The target was photoactive yellow protein.

Target sequence: MSNDDDNPLGFSQVSLMELDCLDPATRNALPYGIVGLSADGFVEVYNDTESRLAGLSQDSVIGTHYFSTTAQCMNNFMVAQHFEDEATLDLTIDYVLTLRMRPTPVRLRLLKGSGSPRDYILIQRL

Starting minibinder sequence: PSPIERRLRRELAKLLARLRDLRIWIRRVEKVIKRMEERGEEEDDEYKMNKEGLRILRRQYRQALAERKKLIREIAAQ

Backbone model:
């Protein structure tokens, strides 16, 4: 069976509502990074996969403003501005993460819903 | 300047910083690729990752240049 095409929790298939309902153990077991943001851009969810990808502990990231601290490379019209400009969002783009690690090609999925308590950025290594 | 013009100028400043960063990373990745080619390392997973990264970085650079032109026109229209 295909890993992602028929998997409801796959990177391309998971919904914003499902992300809101995942328990921590399930979030941490997924093979892609999950960053959950408050309406003001503060990190509320930072799963184990993204912690390992970015080389940052969950404790150091949760509660911080994501685009001004951890993810300055995404603080531009390609990523962060979509969250400011759009009431709803489900956009997938290729990107290169340039945090303190090697440039890493990734796929980003940007998720925002008009009734959802959180915005999400999903991060999959290519 | 108007509130709209001030917002556009802030976005232009962020974009110029992004363009600078993209140029830096493109140059770094080009150097890594060149060194790996000189060593015959084209089959390494790291080489393939850097080639894909460079392709994405170059596309983003073109997109940022187009956005720069757009912002400059919008500011001039204020």
């Amino acid at each position: 069976m295909s890993n992602d095409d028929d998997n409801p929790l796959g990177f391309s298939q998971v919904s914003l509502m499902e992300l809101d309902c995942l328990d921590p153990a399930t979030r941490n077991a997924l093979p892609y990074g999950i960053v959950g943001l408050s309406a003001d851009g503060f990190v509320e969810v930072y799963n184990d996969t993204e912690s390992r990808l970015a080389g940052l502990s969950q404790d150091s990231v949760i509660g911080t403003h994501y685009f001004s601290t951890t993810a300055q490379c995404m603080n531009n019209f390609m990523v962060a501005q979509h969250f400011e400009d759009e009431a709803t969002l489900d956009l997938t783009i290729d990107y290169v993460l340039t945090l303190r690690m090697r440039p890493t090609p990734v796929r980003l999925r940007l998720l925002k819903g008009s009734g959802s308590p959180r915005d999400y950025i999903l991060i999959q290594r290519l | 300047p108007s509130p709209i013009e001030r917002r556009l100028r802030r976005e232009l400043a962020k974009l110029l910083a992004r363009l600078r960063d993209l140029r830096i990373w493109i140059r770094r990745v080009e150097k890594v690729i060149k060194r790996m080619e000189e060593r015959g390392e084209e089959e390494d997973d790291e080489y393939k990752m850097n080639k894909e990264g460079l392709r994405i970085l170059r596309r983003q650079y073109r997109q940022a240049l187009a956005e720069r032109k757009k912002l400059i026109r919008e500011i001039a229209a204020q």

All structures and binding outcomes here were predicted rather than measured, and may be mistaken.

## Variant 1: Glu46Asp

With the starting design as the baseline, the predicted binding outcome for Glu46Asp was a wash. Glu46, on the binder's second helix, had formed a salt bridge with target Arg102, whereas the shorter aspartate made no lasting contact. The bridge apparently contributed little, and the baseline stayed as it was.

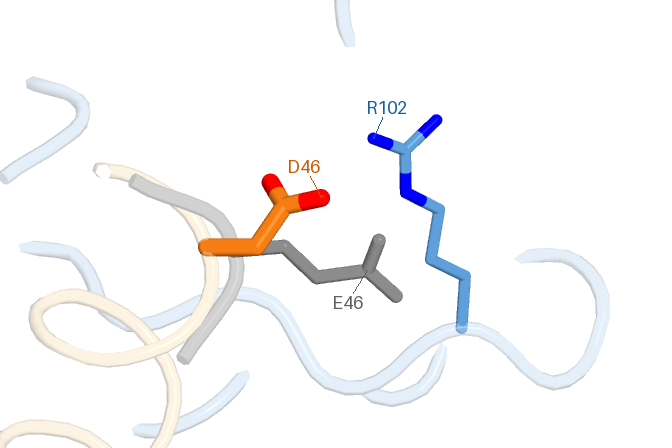
Glu46Asp is shown with the old side chain in gray, the new one in orange and target Arg102 in blue. The close-ups each come from a single predicted structure, whose polar contacts are dashed; the discussion ignores those that don't recur across predictions.

## Variant 2: Gly53Thr

For the Gly53Thr variant, the computed strength of binding grew. Glycine in helix 2 had only grazed target Val96 and Pro105, while threonine settled against Val96. Filling that space probably outweighed the loss of binder Glu46's salt bridge and of the hydrogen bond from binder Gln60 to the backbone of target Asp94. This variant became the baseline.

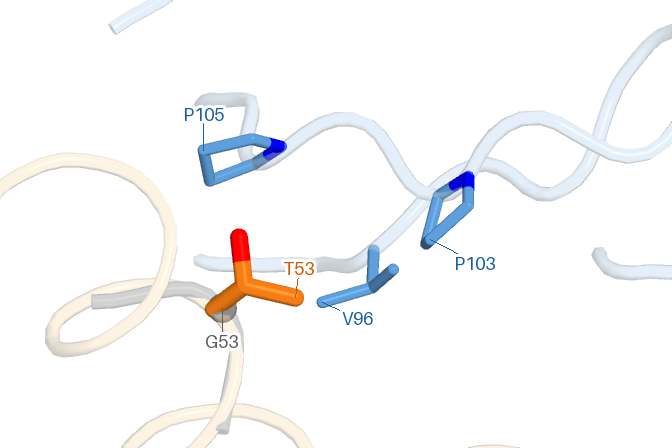
Gly53Thr is shown with target Val96, Pro103 and Pro105.

## Variant 3: Lys34Ala

Here Lys34Ala kept predicted binding steady. Neither lysine nor alanine at this helix 1 position held a contact with the target, which likely explained the indifference. The mutation was not kept.

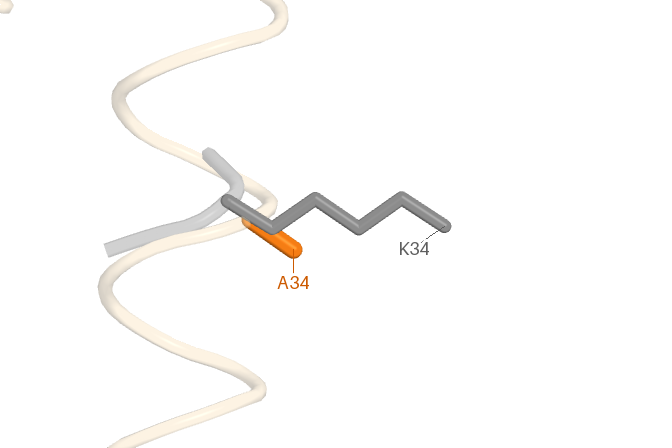
Lys34Ala is shown with no target residue near enough to draw.

## Variant 4: Ala64Ile

Per the model, Ala64Ile probably impaired recognition of the target. Alanine in helix 2 had lightly brushed target Phe77 and Met78, and isoleucine pressed against both. Elsewhere, binder Arg18 moved its hydrogen bond from target Tyr95 to the backbone of target Val96, and binder Met49 reached target Leu126. These shifts suggested that the branched side chain crowded a close fit, and alanine was retained.

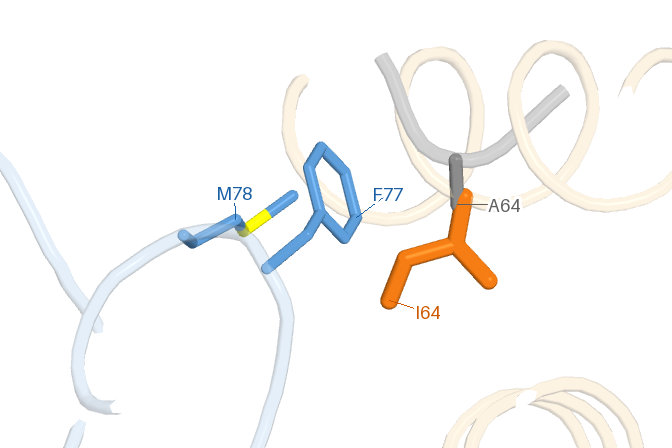
Ala64Ile is shown beside target Phe77 and Met78.

## Variant 5: Glu67Asp

Versus the baseline, the Glu67Asp variant was predicted to be a far weaker binder. Glutamate in helix 2 had rested against target Phe77, but with aspartate the binder could not be placed reliably. The extra methylene of glutamate may have mattered beside the ring, though there were no trustworthy new contacts to check this against. The baseline stood.

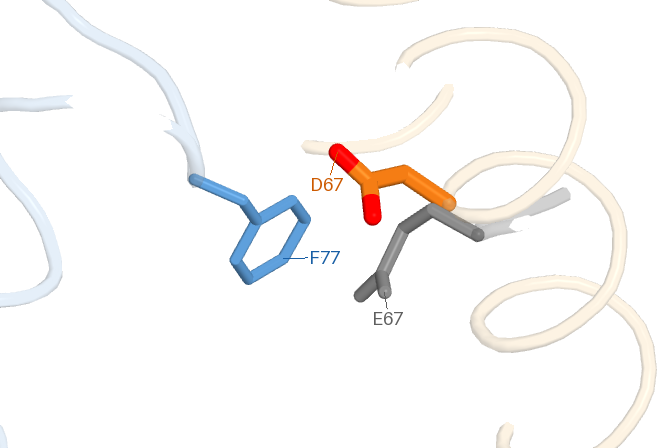
Glu67Asp is shown with target Phe77.

## Variant 6: Ile56Trp

When Ile56Trp was applied, modelled binding weakened sharply. Isoleucine in helix 2 had lain across the target's strand residues Asp94, Tyr95, Val96 and Pro105. The variant adopted a different pose, with tryptophan against target Met17 and Cys21. The indole was presumably too bulky for the original site, and the mutation was dropped.

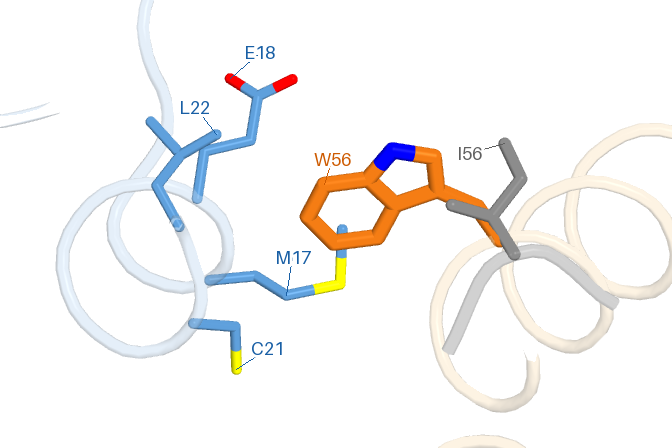
Ile56Trp is shown with the old binder laid onto the new pose, near target Met17, Glu18, Cys21 and Leu22.

## Variant 7: Arg18Phe

Against the baseline, the predicted outcome for Arg18Phe was a large gain. Arginine in helix 1 had hydrogen-bonded to target Tyr95, whereas phenylalanine nestled against the target loop at Asn76, Phe77 and Met78. Binder Gln60 gained a hydrogen bond to the backbone of target Val96, and binder Arg59 lost its salt bridge to target Asp94. An aromatic ring likely suited this largely nonpolar patch better than a charged group did. The mutation joined Gly53Thr in the baseline.

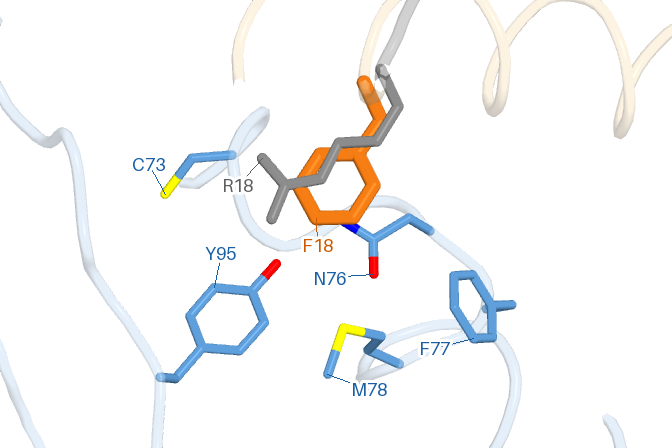
Arg18Phe is shown among target Cys73, Asn76, Phe77, Met78 and Tyr95.

## Variant 8: Phe18Lys

For the Phe18Lys variant, the expected strength of binding shrank. Lysine traded the ring's loop packing for hydrogen bonds to target Tyr95 and the backbone of target Cys73. Binder Arg59 regained its bridge to target Asp94, while binder Ala64 lost its packing with target Phe77. As with arginine, polar bonds seemed a poor substitute for covering the nonpolar patch. Phenylalanine stayed.

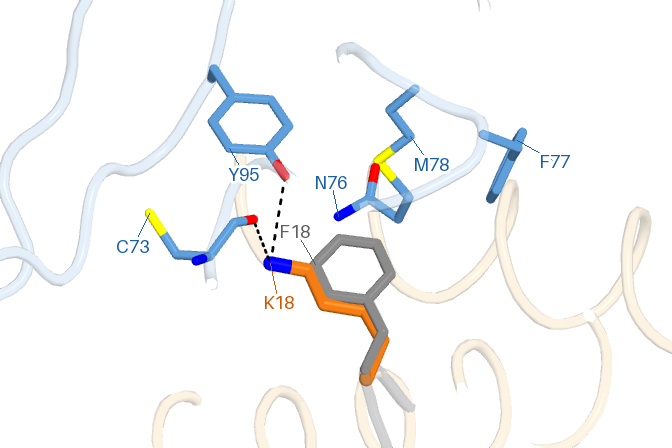
Phe18Lys is shown among target Cys73, Asn76, Phe77, Met78 and Tyr95.

## Variant 9: Lys14Arg

Here Lys14Arg left computed binding about level. Both side chains hydrogen-bonded from helix 1 to target Asn75, so either donor appeared to serve. The salt bridge between binder Arg59 and target Asp94 returned without evident benefit, and the baseline was unchanged.

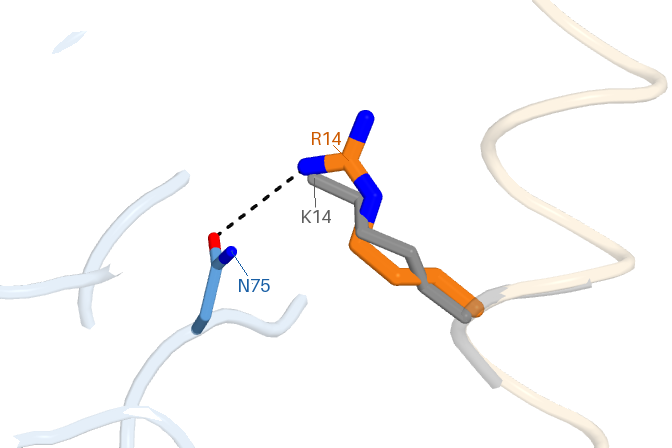
Lys14Arg is shown next to target Asn75.

## Variant 10: Glu11Arg

According to the model, Glu11Arg probably enhanced recognition of the target. Glutamate in helix 1 had only skimmed target Gln81. Arginine lay along that residue and formed salt bridges with Glu84 and Asp85 on the target's helix, while binder Lys14 added packing against target Asn75. Replacing a negative charge with a positive one beside these acids was the likely benefit. The mutation was carried into the baseline.

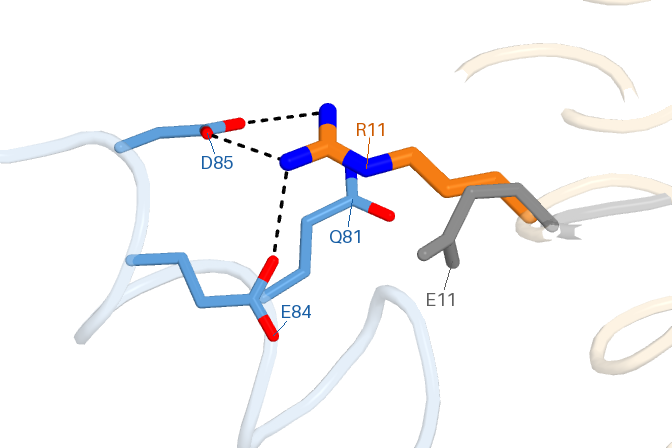
Glu11Arg is shown with target Gln81, Glu84 and Asp85.

## Variant 11: Gln63Trp

Compared with the baseline, the Gln63Trp variant was predicted to be the weaker binder. Glutamine in helix 2 had made slight contact with target Phe77 and Met78. Tryptophan leaned on both, but binder Lys14 lost its packing against target Asn75. The large ring may have disturbed the fit around this loop, and it was not kept.

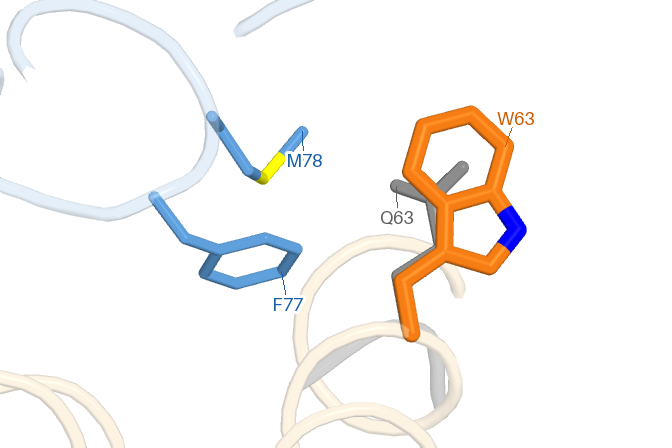
Gln63Trp is shown beside target Phe77 and Met78.

## Variant 12: Glu67Asp

When Glu67Asp was applied to the updated baseline, predicted binding again weakened greatly. This time aspartate still met target Phe77, as glutamate had, while binder Arg11 lost its salt bridge to target Glu84. Both tests pointed to a need for glutamate's length, though the contacts did not fully explain so large a drop. Glutamate stayed.

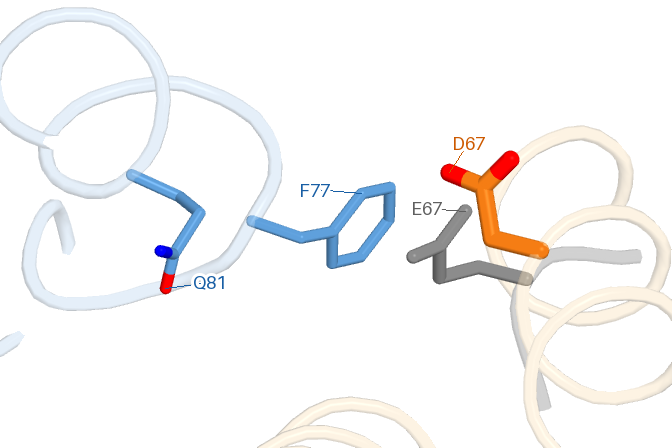
Glu67Asp is shown with target Phe77 and Gln81.

## Variant 13: Arg28Gln

Relative to the baseline, the computed outcome for Arg28Gln was neither a gain nor a loss. Arginine in helix 1 had scarcely reached target Met101, and glutamine made no stable contact. There seemed to be little to lose here, and the mutation was set aside.

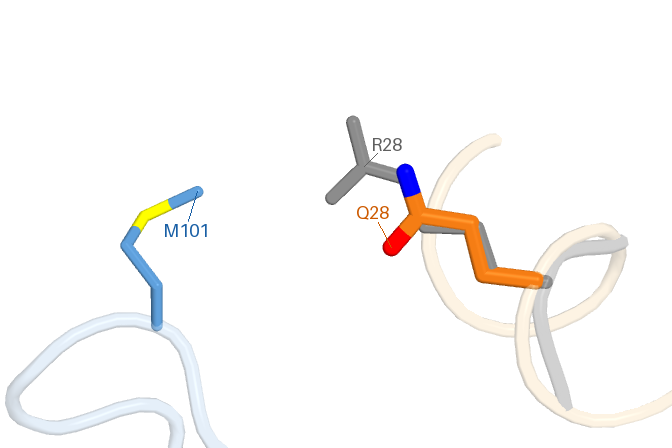
Arg28Gln is shown near target Met101.

## Variant 14: Glu52Arg

For the Glu52Arg variant, the modelled strength of binding persisted. Glutamate in helix 2 had sat at the fringe of target Pro105 and Leu126. Arginine made fuller contact with Leu126, while binder Ile56 lost its contact with target Pro105. The changes may have offset each other, and the baseline stood.

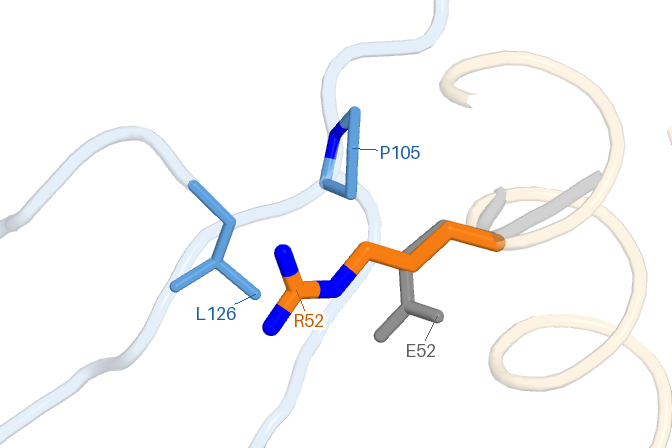
Glu52Arg is shown with target Pro105 and Leu126.

## Variant 15: Ile56Asn

Here Ile56Asn lowered predicted binding. Where isoleucine had covered target Asp94, Tyr95, Val96 and Pro105, asparagine kept only glancing contact with the patch. Binder Thr53 shifted from target Val96 to Pro103, binder Phe18 reached target Tyr95, and binder Gln60 settled against target Val96. Together with the tryptophan result, this suggested that the site needed a medium-sized hydrophobic side chain. Isoleucine was retained.

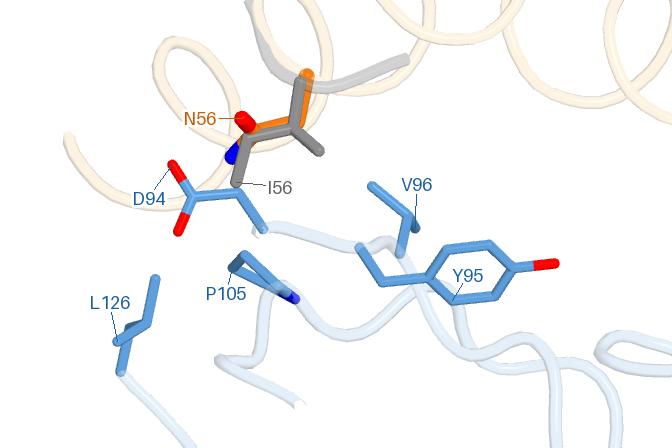
Ile56Asn is shown with target Asp94, Tyr95, Val96, Pro105 and Leu126.

## Variant 16: Met49Ser

Per the model, Met49Ser probably left recognition of the target intact. Methionine in helix 2 had rested on target Pro105, which the small serine hardly reached. That contact appeared dispensable, and the mutation was not carried forward.

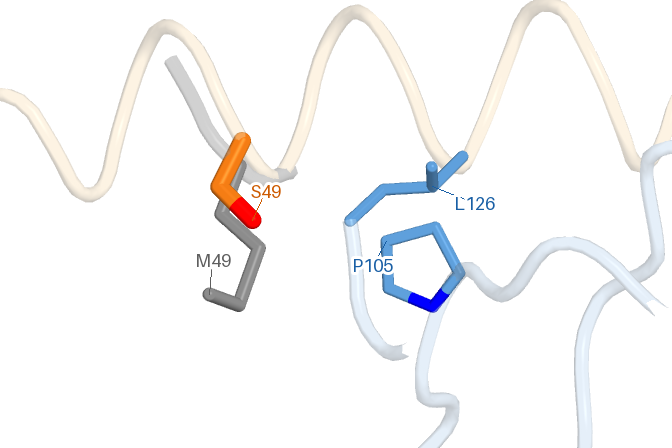
Met49Ser is shown near target Pro105 and Leu126.

## Variant 17: Val29Arg

Versus the baseline, the Val29Arg variant was predicted to bind about equally well. Valine in helix 1 had just brushed target Pro103, and the longer arginine lay against it. The added contact brought no apparent benefit, and valine stayed.

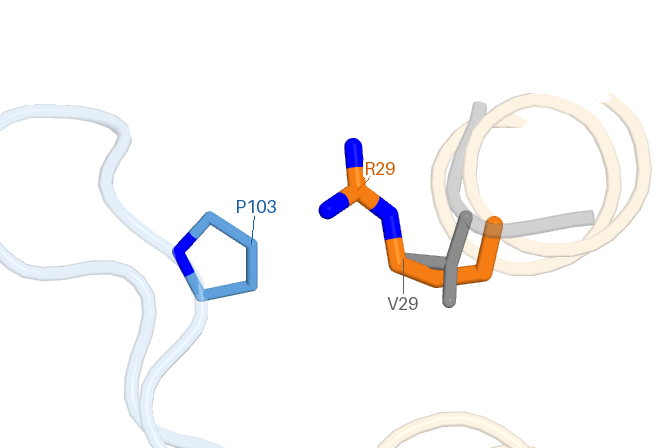
Val29Arg is shown beside target Pro103.

## Variant 18: Ala64Met

When Ala64Met was applied, computed binding weakened severely. Alanine had fitted against target Phe77, and methionine extended to target Met78 as well. Meanwhile, on helix 1, binder Arg11 lost its bridge to target Glu84, binder Lys14 its packing with target Asn75, and binder Phe18 its contact with target Phe77. As with isoleucine, extra bulk here probably unseated other contacts. The mutation was dropped.

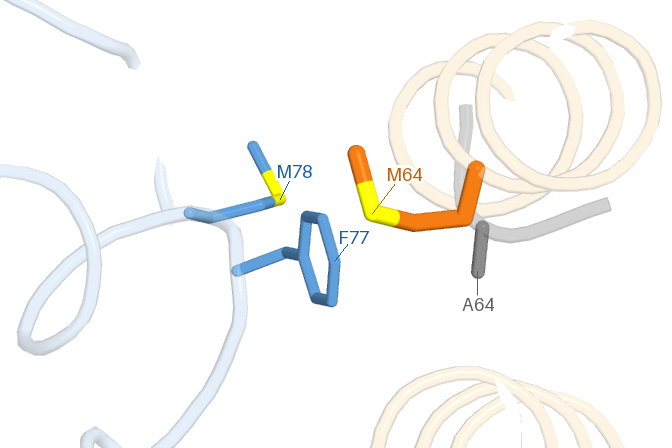
Ala64Met is shown with target Phe77 and Met78.

## Final design

The best design carried Gly53Thr + Arg18Phe + Glu11Arg. It was predicted to bind far better than the start, with a confidently modelled interface.

Final sequence: PSPIERRLRRRLAKLLAFLRDLRIWIRRVEKVIKRMEERGEEEDDEYKMNKETLRILRRQYRQALAERKKLIREIAAQ

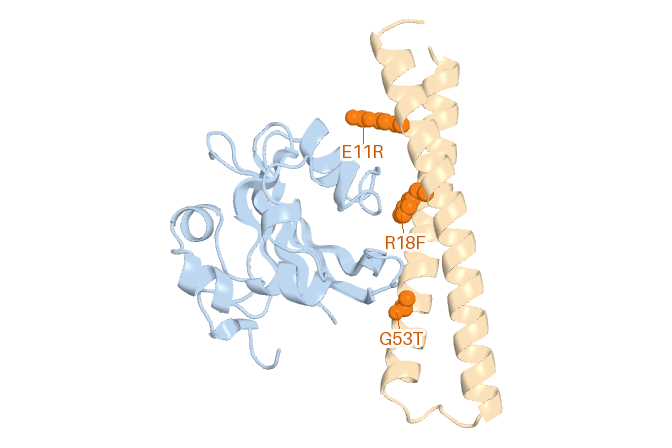
The final complex is shown with the target in pale blue, the binder in pale orange and the side chains that differ from the start as orange spheres.

## What the predictions favored

The predictions favored a binder that covered the target's Asn76 to Met78 loop and its Asp94 to Val96 strand. At the loop, binder position 18 did best with an aromatic ring rather than a basic side chain, alongside binder Leu15, a small Ala64 and a full-length Glu67. At the strand, the preference was for hydrophobic, medium-sized isoleucine at binder position 56 and threonine over glycine at 53. Binder Leu57, Arg59 and Gln60 also met that strand in the final model, and binder Trp25 covered target Thr98, Met101 and Pro103, though these positions and Leu15 were never varied. A positive side chain at binder position 11 complemented target Glu84 and Asp85.

On the binder, the predictions argued against bulk at 64, tryptophan at 56 or 63, asparagine at 56 and aspartate at 67. The substitutions tried at 14, 28, 29, 34, 46, 49 and 52 made little difference. Larger side chains were favored only where the target appeared to offer both room and matching chemistry.